Q: What is the target?

A: A protein from Sandaracinus amylolyticus containing a co-chaperone DjlA N-terminal domain. Its site is largely helical, with flanking loops, and combines basic, acidic and aromatic side chains. Everything said here about structures and binding is computed, not measured.

Q: The target sequence is: MDFTQLNPQERLALAALVRTMLRLDRSYSSEESERLHAIAEELGDPEAFWEAIERAAQSVTNERELEAVTRGVTRPESRELMLDVLESVAAAEVESSAELKMLADLRALWNMPAPA

The starting antibody Fv is: VH: QVQLVQSGAEVKKPGSSVKVSCKASGGIFSSYAYGWVRQAPGQGLEWVGSVLVKYDSPNYARKFQGRVTITADKSSNIAYMELTSLRFEDTAVYYCARSEVDEDVGPGFYDIKYLDVWGQGTTVTVSS VL: QSALTQPPSASGSPGQSVTISCTGTYNKGRVFGKQSWYQQHAGKVPKLMIFEVSKRPSGVPDRFSGSKSGNTASLTVSGLQAEDEADYYCSSWDILENQLVFGGGTKLTVL

Backbone model:
Amino acid sequence: MDFTQLNPQERLALAALVRTMLRLDRSYSSEESERLHAIAEELGDPEAFWEAIERAAQSVTNERELEAVTRGVTRPESRELMLDVLESVAAAEVESSAELKMLADLRALWNMPAPA
Amino acid sequence: QVQLVQSGAEVKKPGSSVKVSCKASGGIFSSYAYGWVRQAPGQGLEWVGSVLVKYDSPNYARKFQGRVTITADKSSNIAYMELTSLRFEDTAVYYCARSEVDEDVGPGFYDIKYLDVWGQGTTVTVSS
Amino acid sequence: QSALTQPPSASGSPGQSVTISCTGTYNKGRVFGKQSWYQQHAGKVPKLMIFEVSKRPSGVPDRFSGSKSGNTASLTVSGLQAEDEADYYCSSWDILENQLVFGGGTKLTVL
Repeated sequence: MDFTQLNPQERLALAALVRTMLRLDRSYSSEESERLHAIAEELGDPEAFWEAIERAAQSVTNERELEAVTRGVTRPESRELMLDVLESVAAAEVESSAELKMLADLRALWNMPAPA
Repeated sequence: QVQLVQSGAEVKKPGSSVKVSCKASGGIFSSYAYGWVRQAPGQGLEWVGSVLVKYDSPNYARKFQGRVTITADKSSNIAYMELTSLRFEDTAVYYCARSEVDEDVGPGFYDIKYLDVWGQGTTVTVSS
Repeated sequence: QSALTQPPSASGSPGQSVTISCTGTYNKGRVFGKQSWYQQHAGKVPKLMIFEVSKRPSGVPDRFSGSKSGNTASLTVSGLQAEDEADYYCSSWDILENQLVFGGGTKLTVL
């Protein structure tokens, strides 16, 4: 599954979650930038990914809105793709406890098992 | 109505530090971010950083991370920028500017929309 | 080099229209918010001319207009007047890096 198969609501949710994770680190490293560019290419439509990031910055601006778009992601294959993307972003540097908590909370919300 | 008045010109040696002040009058000081924009002679505008007053939340341009500290004093309505380890290329006019913001997910995170009120500028000259 | 690219200069005769471009609103993982435009006369402080792509502050003449199409924002000055001669800067928030970026500036000359 790739980004072009996500619906508009799922694209918005992924973009909002990526933005949130990047801010938890309090700095945007060159490693995170390089990983995010690679992810955008691997997802098959980099321009659509960057458009979703811009849209998320305008429309998902508080915790309540973030929870709402996250709960709206119901397809298991979409949830798996988004967790893979977020884990890839987190792994670009030493993962912080805040990033690990975000991933754990997301897995709990989506009723998904912790990774092996 | 809203006015930003900055401290006077500074002449500094390489390796030293400078602290520029920006006093806001009019408006509600704690409702805004206050940013710093510099302009080297004959060059364009360059954002240095800002502080969102109500959360005491700074943002710094990557170029200045580690050398700049931006603060605000709610009791006096003064914002400050301190730049350390000065170099010749830090010679510039330093403007403070009031920033309209959109607050974002998480306390103290914000996006700057635009800079609506500017101070008169403070010339900082770094020479030996 | 700025992530927002402007032409270094532009010119027009009195009464004509000039458009200044600002390109790179999402370039190599730089995703920008809505653009603003600043005018700076020689030796003076910058002045906000356009915010949120196309809005004018009170006191800015309606001959100044802003727009955006794809990766490019534009400032158009119509009915060009001698006092419009100045440097013009676009600016936008870099959403990923959490910093404000200015374009390199455009020197507008009125012929």

How do they meet?

A: HC and LC mark the antibody's heavy and light chains, numbered sequentially; unmarked residues are the target's. In CDR-H3, HC Asp104 forms salt bridges with Arg19 and Arg23, and HC Asp111 with Arg19. CDR-L1 and CDR-L3 cover Tyr28, Leu36, Trp50 and Glu54. This design is the current lead until a variant beats it.

Q: LC Gly29Asn/Arg30Ser, in CDR-L1: good or bad for binding?

A: Good, predicted affinity rises, and it becomes the current lead. LC Gly29's backbone hydrogen bond to His37 gives way to faint asparagine contacts with Tyr28 and Ser33, while LC 30 makes no lasting contact either way. The benefit may come through LC Lys28, which gains backbone bonds to Tyr28 and Ser33 and a salt bridge with Glu34.

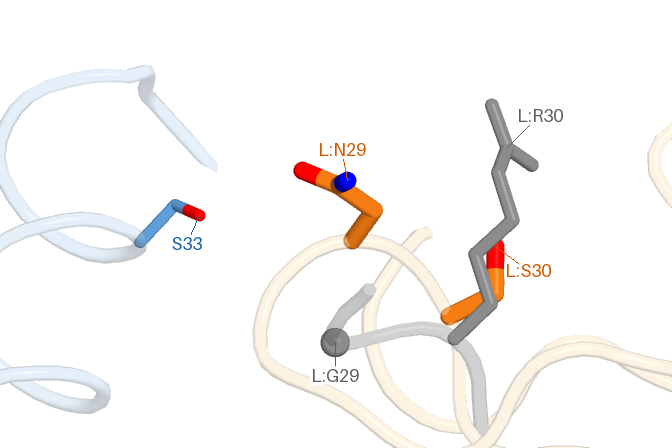
LC Gly29Asn/Arg30Ser near Ser33, with old side chains gray, new ones orange and target residues blue. Here and below, any dashes link polar atoms that lie close in one sampled model; only those that persist from model to model count as bonds in the text.

Q: How does HC Ser30Asp/Gly108Pro/Ile112Phe compare with the current lead?

A: It is predicted to bind worse. HC 30 in CDR-H1 and HC 112 in CDR-H3 stay off the target. HC Gly108 grazed Arg26; proline only skims Arg19, Thr20 and Arg23. HC Phe109 gains contacts, but HC Asp104 loses its arginine salt bridges, perhaps because rigid proline reshapes the loop.

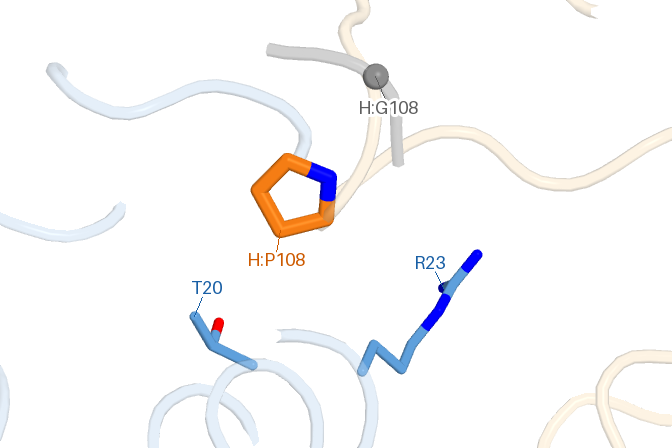
HC Gly108Pro beside Thr20 and Arg23.

Q: What does HC Tyr110Ser with LC Asn27Thr/Lys28Arg do to the complex?

A: It weakens it greatly in the prediction, leaving no reliable placement. HC Tyr110 had no stable contact and LC Asn27 only brushed Trp50, but LC Lys28 lay against Glu34, His37 and Trp50. Arginine keeps the charge yet may fit differently; the culprit is unresolved.

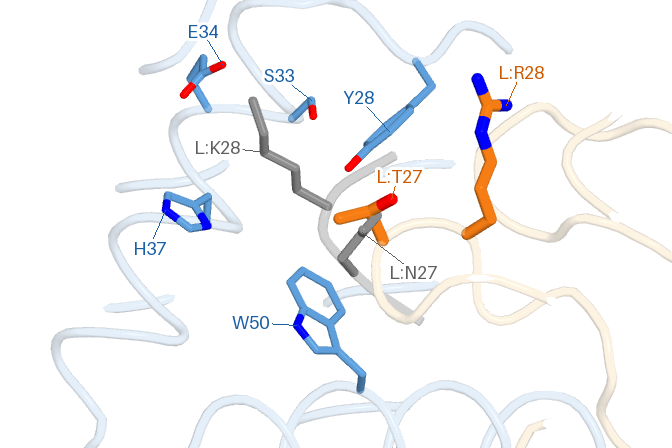
LC Lys28Arg/Asn27Thr overlaid on the earlier pose near Glu34, His37 and Trp50.

Q: Does HC Phe109His/Asp111Asn compromise binding?

A: Yes, severely by prediction, and the pose becomes uncertain. HC Phe109 rested against Arg23 and Arg26, and HC Asp111 paired with Arg19. A more polar ring and a neutral amide plausibly suit these arginines less well.

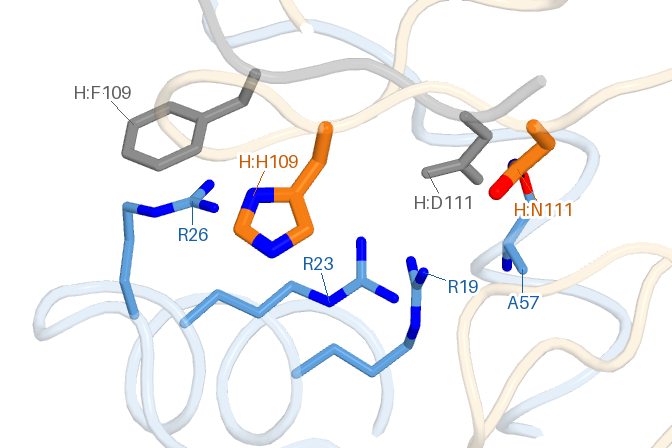
HC Phe109His/Asp111Asn with Arg19, Arg23 and Arg26.

Q: What happens to affinity with HC Asn59Arg and LC Phe32Pro/Gly33Asp?

A: Predicted affinity falls sharply, with no trustworthy pose. HC Asn59, in CDR-H2, had no regular contact, and both LC residues lightly touched Glu54. Aspartate might repel that glutamate, and proline might distort CDR-L1.

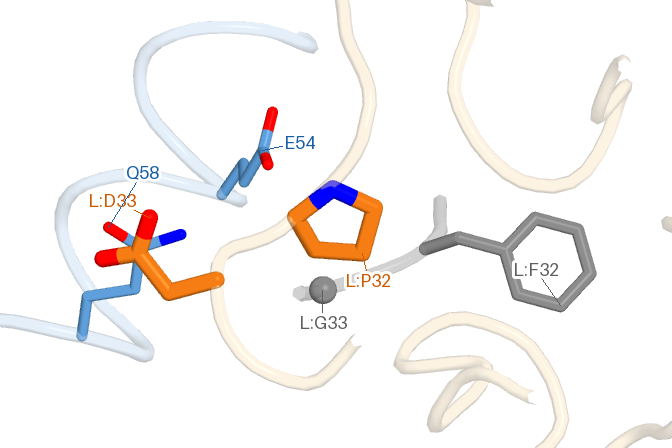
LC Gly33Asp/Phe32Pro overlaid on the earlier pose near Glu54 and Gln58.

Q: Is HC Glu103Tyr/Gly108Tyr with LC Tyr26Trp a good idea?

A: No, modelled binding drops steeply and the docking is unreliable. HC Glu103 and HC Gly108 only grazed Thr61 and Arg26, respectively. LC Tyr26 lay against Trp50 and hydrogen-bonded to Glu54. Tryptophan lacks its hydroxyl, and the added rings may crowd the interface.

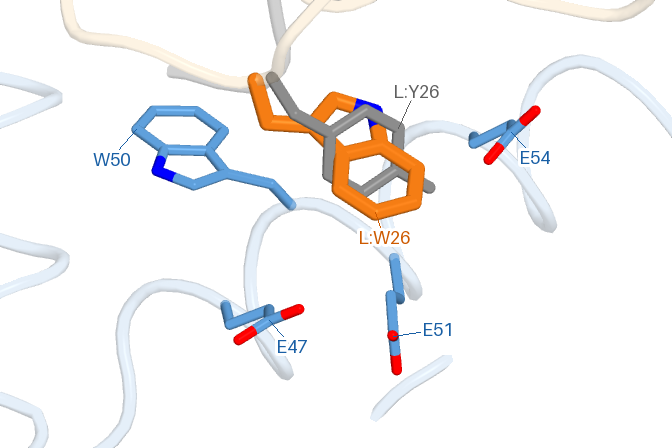
LC Tyr26Trp near Trp50 and Glu54.

Q: How does the binder fare after HC Tyr110Ile with LC Asn29Glu?

A: Far worse than the current lead in predicted binding, without a dependable pose. HC Tyr110 had no persistent contact, and LC Asn29 just brushed Tyr28 and Ser33, so lost contacts explain little. Added negative charge or an altered CDR-H3 shape could be responsible.

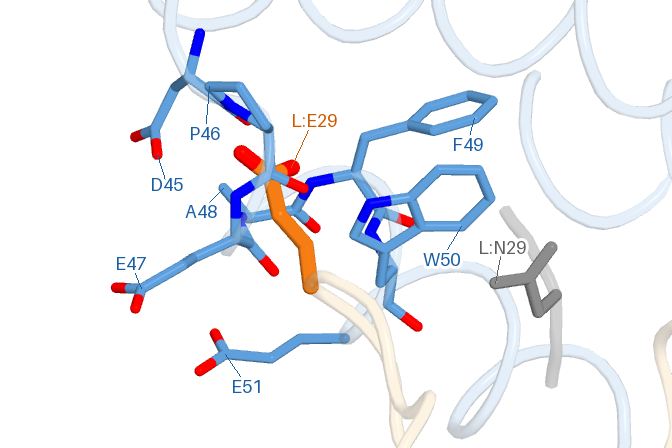
LC Asn29Glu overlaid on the earlier pose, with Asp45 through Glu51 drawn.

Q: What does HC Asp102Gly/Gly108Leu/Ile112Val do to the complex's strength?

A: It is predicted to strengthen it, and these CDR-H3 mutations join the current lead. HC 102 and HC 112 remain out of contact. Where glycine hardly reached Arg26, HC Leu108 nestles against Arg23 and Leu24 and bonds to Arg23 through its backbone. Leucine plausibly suits Leu24 and arginine's hydrocarbon stem, though its contribution isn't isolated. HC Asp104 also trades Arg19 and Arg23 for hydrogen bonds to Asn62 and a salt bridge with Arg64.

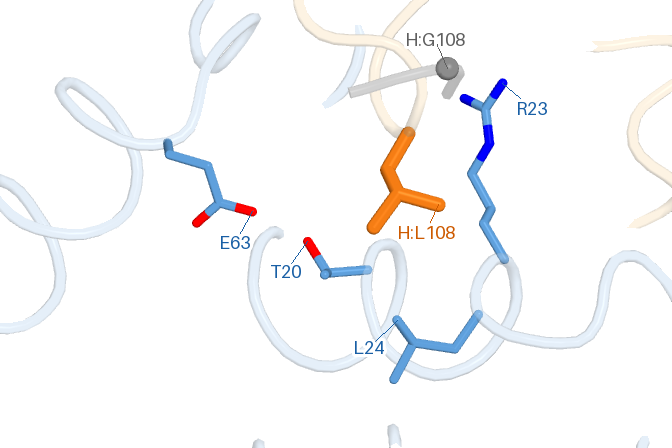
HC Gly108Leu among Thr20, Arg23, Leu24 and Glu63.

Q: Is binding compromised by LC Asn29Thr/Ile95Asn?

A: Yes, heavily, the prediction says. LC Asn29 now hydrogen-bonds to Ser33, which threonine scarcely reaches. In CDR-L3, LC Ile95 covered Glu54 and Ala57; asparagine keeps Ala57 and adds backbone bonds to Arg19 and Arg23. However, HC Asp111 loses its salt bridges to those arginines, and HC Asp104 a bond to Asn62, probably outweighing the additions.

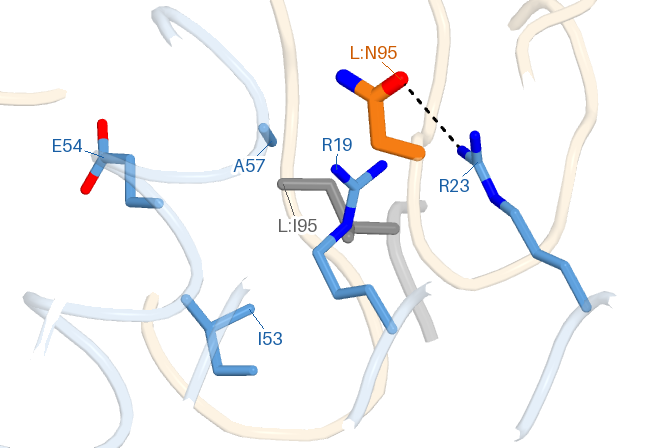
LC Ile95Asn with Arg19, Arg23, Glu54 and Ala57.

Q: What does HC Val105Thr with LC Asn29Gly/Asn98Asp do to affinity?

A: It reduces predicted affinity. HC 105 grazes Thr61 either way. LC 29 swaps its Ser33 bond for a backbone bond to His37, and LC Tyr26 leaves Trp50. LC Asp98 replaces a hydrogen bond to Arg23 with salt bridges to Arg23 and Arg26. That looks favorable, so the cost may lie in CDR-L1.

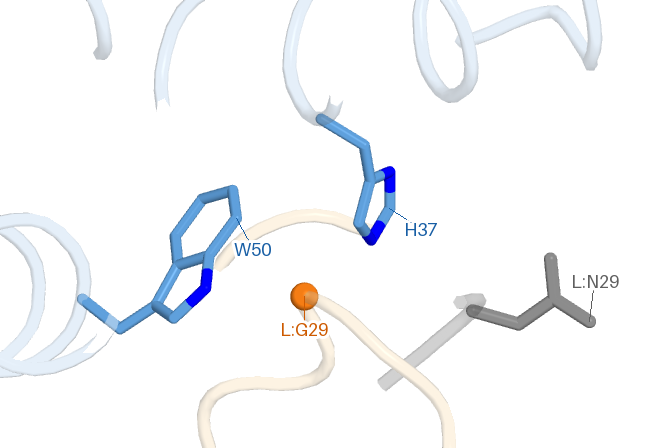
LC Asn29Gly near His37 and Trp50.

Q: HC Tyr110Asp with LC Leu96Met/Glu97Leu: good or bad?

A: Bad, with a large predicted drop. HC 110 keeps the backbone bond it now makes to Arg23, and LC 97 still touches Tyr28. LC Met96 retains leucine's contacts with Leu36 and Trp50 but misses Tyr28, suggesting a poorer hydrophobic fit. HC Asp104 and HC Gly106 also lose their bonds to Asn62 and Thr61, respectively.

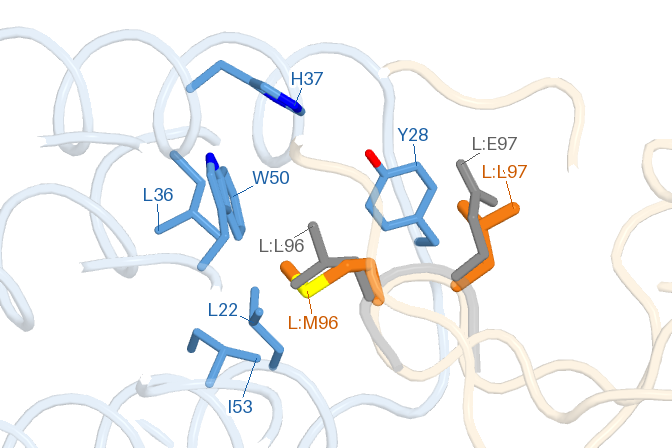
LC Leu96Met/Glu97Leu with Tyr28, Leu36 and Trp50.

Q: How does HC Ser57Ala/Ser99Ala with LC Glu97Ala measure up?

A: It is expected to bind better and becomes the current lead. The HC positions, in CDR-H2 and CDR-H3, make no sustained contact before or after. LC Ala97 only skims Tyr28, where glutamate rested, and LC Asn98 settles against Arg23. Several contacts disappear, including the salt bridge from framework LC Lys68 to Glu54, so contacts don't readily explain the gain.

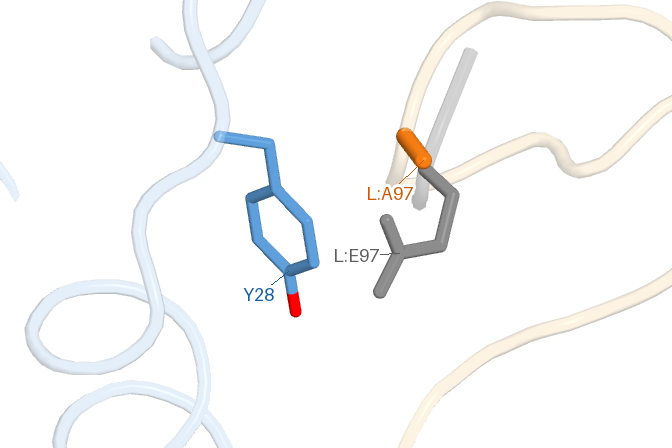
LC Glu97Ala beside Tyr28.

Q: How does HC Tyr110Met with LC Asn29Ala affect the complex?

A: Predicted strength hardly changes, so the current lead stays. HC 110 loses its backbone bond to Arg23, and HC Phe109 loses hold of Arg19, Glu63 and Leu66. Perhaps compensating, LC Ala29 replaces faint contacts with a backbone bond to Tyr28 and contact with Trp50, while LC Ile95's backbone bonds to Arg23.

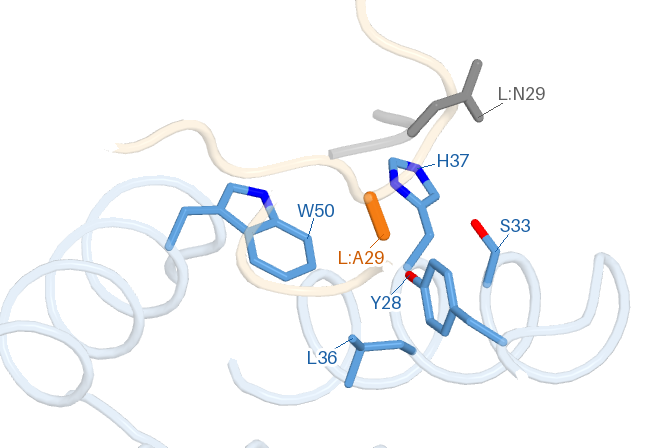
LC Asn29Ala near Tyr28, Ser33, His37 and Trp50.

Q: Does LC Ile95Phe/Asn98Arg hurt binding?

A: Yes, badly, as modelled. Phenylalanine covers Glu54 and Ala57 as isoleucine did. LC Arg98, however, replaces a hydrogen bond to Arg23 with a nearby like charge, making repulsion a likely contributor. LC Val31 also loses Glu54, and HC Phe109 its bond to Arg19.

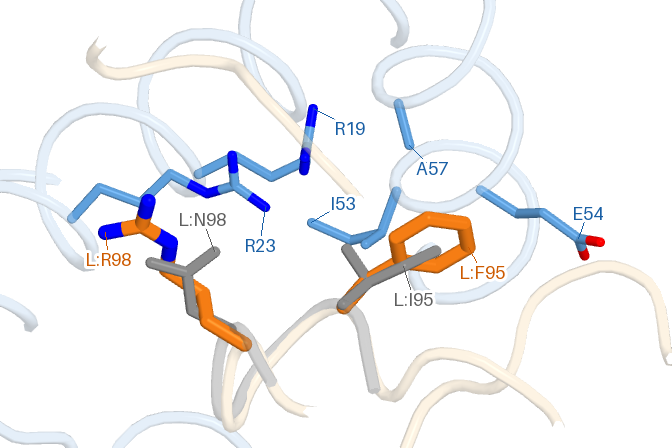
LC Ile95Phe/Asn98Arg with Arg19, Arg23, Glu54 and Ala57.

Q: Where does HC Gly106Leu with LC Val31Gln leave affinity?

A: Much lower, in the prediction. HC Gly106 bonded backbone to backbone with Thr61; leucine instead leans on Asn62, and HC Asp104 loses Asn62 and Arg64. Glycine may allow a close approach that leucine blocks. Polar LC Gln31 keeps valine's contact with Trp50 but not Glu54.

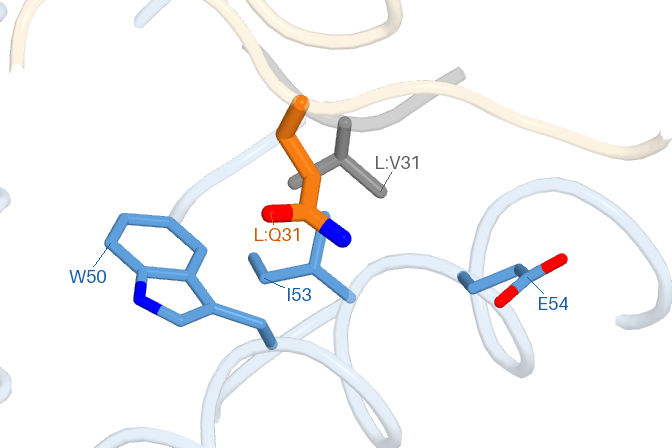
LC Val31Gln near Trp50, Ile53 and Glu54.

Q: Good or bad: HC Phe109His with LC Asn29Asp?

A: Bad; computed binding plunges and no pose is convincing. HC Phe109 lay against Thr61, Asn62, Glu63 and Leu66, its backbone bonded to Arg19, while LC Asn29 brushed Tyr28, Ser33 and His37. Both HC His109 variants fare poorly, as do both with an acid at LC 29, so either mutation could be responsible.

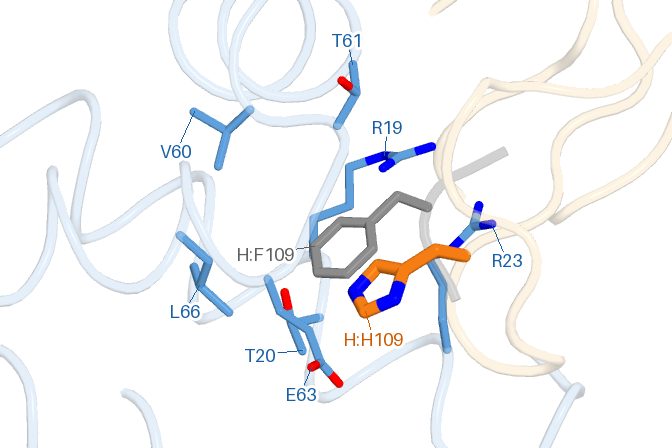
HC Phe109His with Arg19, Thr61, Glu63 and Leu66.

Q: How does HC Asp104Asn with LC Lys28Asp/Val31Phe compare?

A: Its predicted binding is far worse. HC Asn104 keeps the backbone bond to Asn62 but loses the side-chain bond and the Arg64 salt bridge. LC Lys28 held His37, whereas aspartate finds no lasting partner. LC Phe31 preserves valine's contacts with Trp50 and Glu54, so the charge changes are likelier causes.

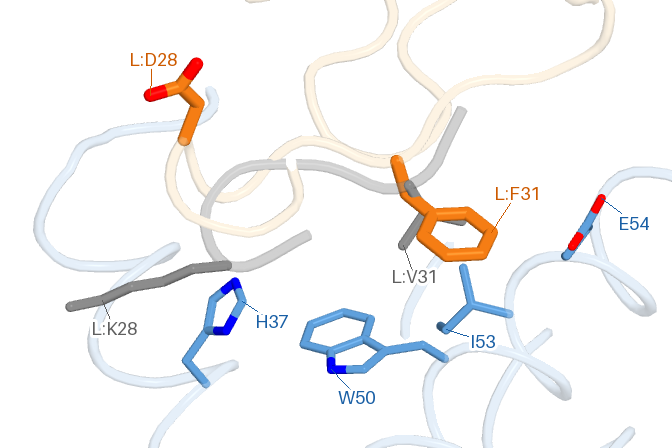
LC Val31Phe/Lys28Asp with His37, Trp50 and Glu54.

Q: Which design comes out best?

A: The one carrying HC Ser57Ala/Ser99Ala/Asp102Gly/Gly108Leu/Ile112Val and LC Gly29Asn/Arg30Ser/Glu97Ala. It is predicted to bind far better than the start, with a confidently modelled interface.

Its sequence is: VH: QVQLVQSGAEVKKPGSSVKVSCKASGGIFSSYAYGWVRQAPGQGLEWVGSVLVKYDAPNYARKFQGRVTITADKSSNIAYMELTSLRFEDTAVYYCARAEVGEDVGPLFYDVKYLDVWGQGTTVTVSS VL: QSALTQPPSASGSPGQSVTISCTGTYNKNSVFGKQSWYQQHAGKVPKLMIFEVSKRPSGVPDRFSGSKSGNTASLTVSGLQAEDEADYYCSSWDILANQLVFGGGTKLTVL

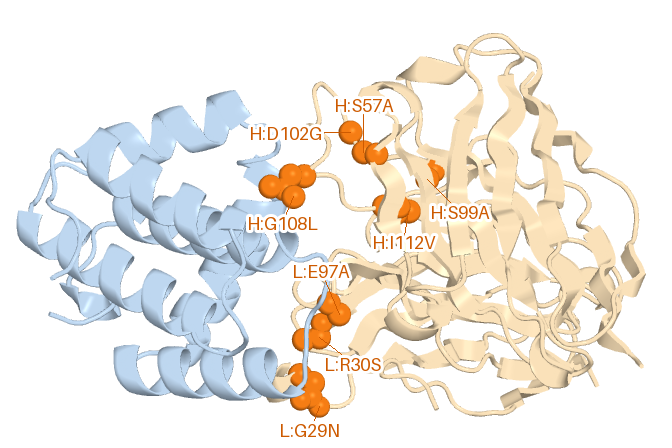
The final complex, target pale blue and binder pale orange, with side chains that differ from the start as orange spheres.

Q: What does this target want from a binder?

A: The predictions favor a CDR-H3 that meets the arginines with acids: HC Asp111 for Arg19 and Arg23, and HC Asp104 for Arg64. Between them, they favor glycine at HC 106 beside Thr61, leucine at HC 108 against Arg23 and Leu24, and phenylalanine at HC 109 reaching Leu66. HC Tyr110's backbone bonds to Arg23, and framework HC Arg62 holds Tyr28.

On the light chain, they favor aliphatic side chains: LC Val31 on Trp50 and Glu54, LC Ile95 on Glu54 and Ala57, and LC Leu96 on Tyr28 and Leu36. LC Lys28 meets His37, LC Asn98 bonds to Arg23, and small neutral asparagine or alanine suits LC 29.

They disfavor neutralizing those CDR-H3 aspartates, acids at LC 28 or LC 29, positive charge at LC 98, histidine at HC 109 and bulk at HC 106. Every variant combines mutations, so each preference remains an inference.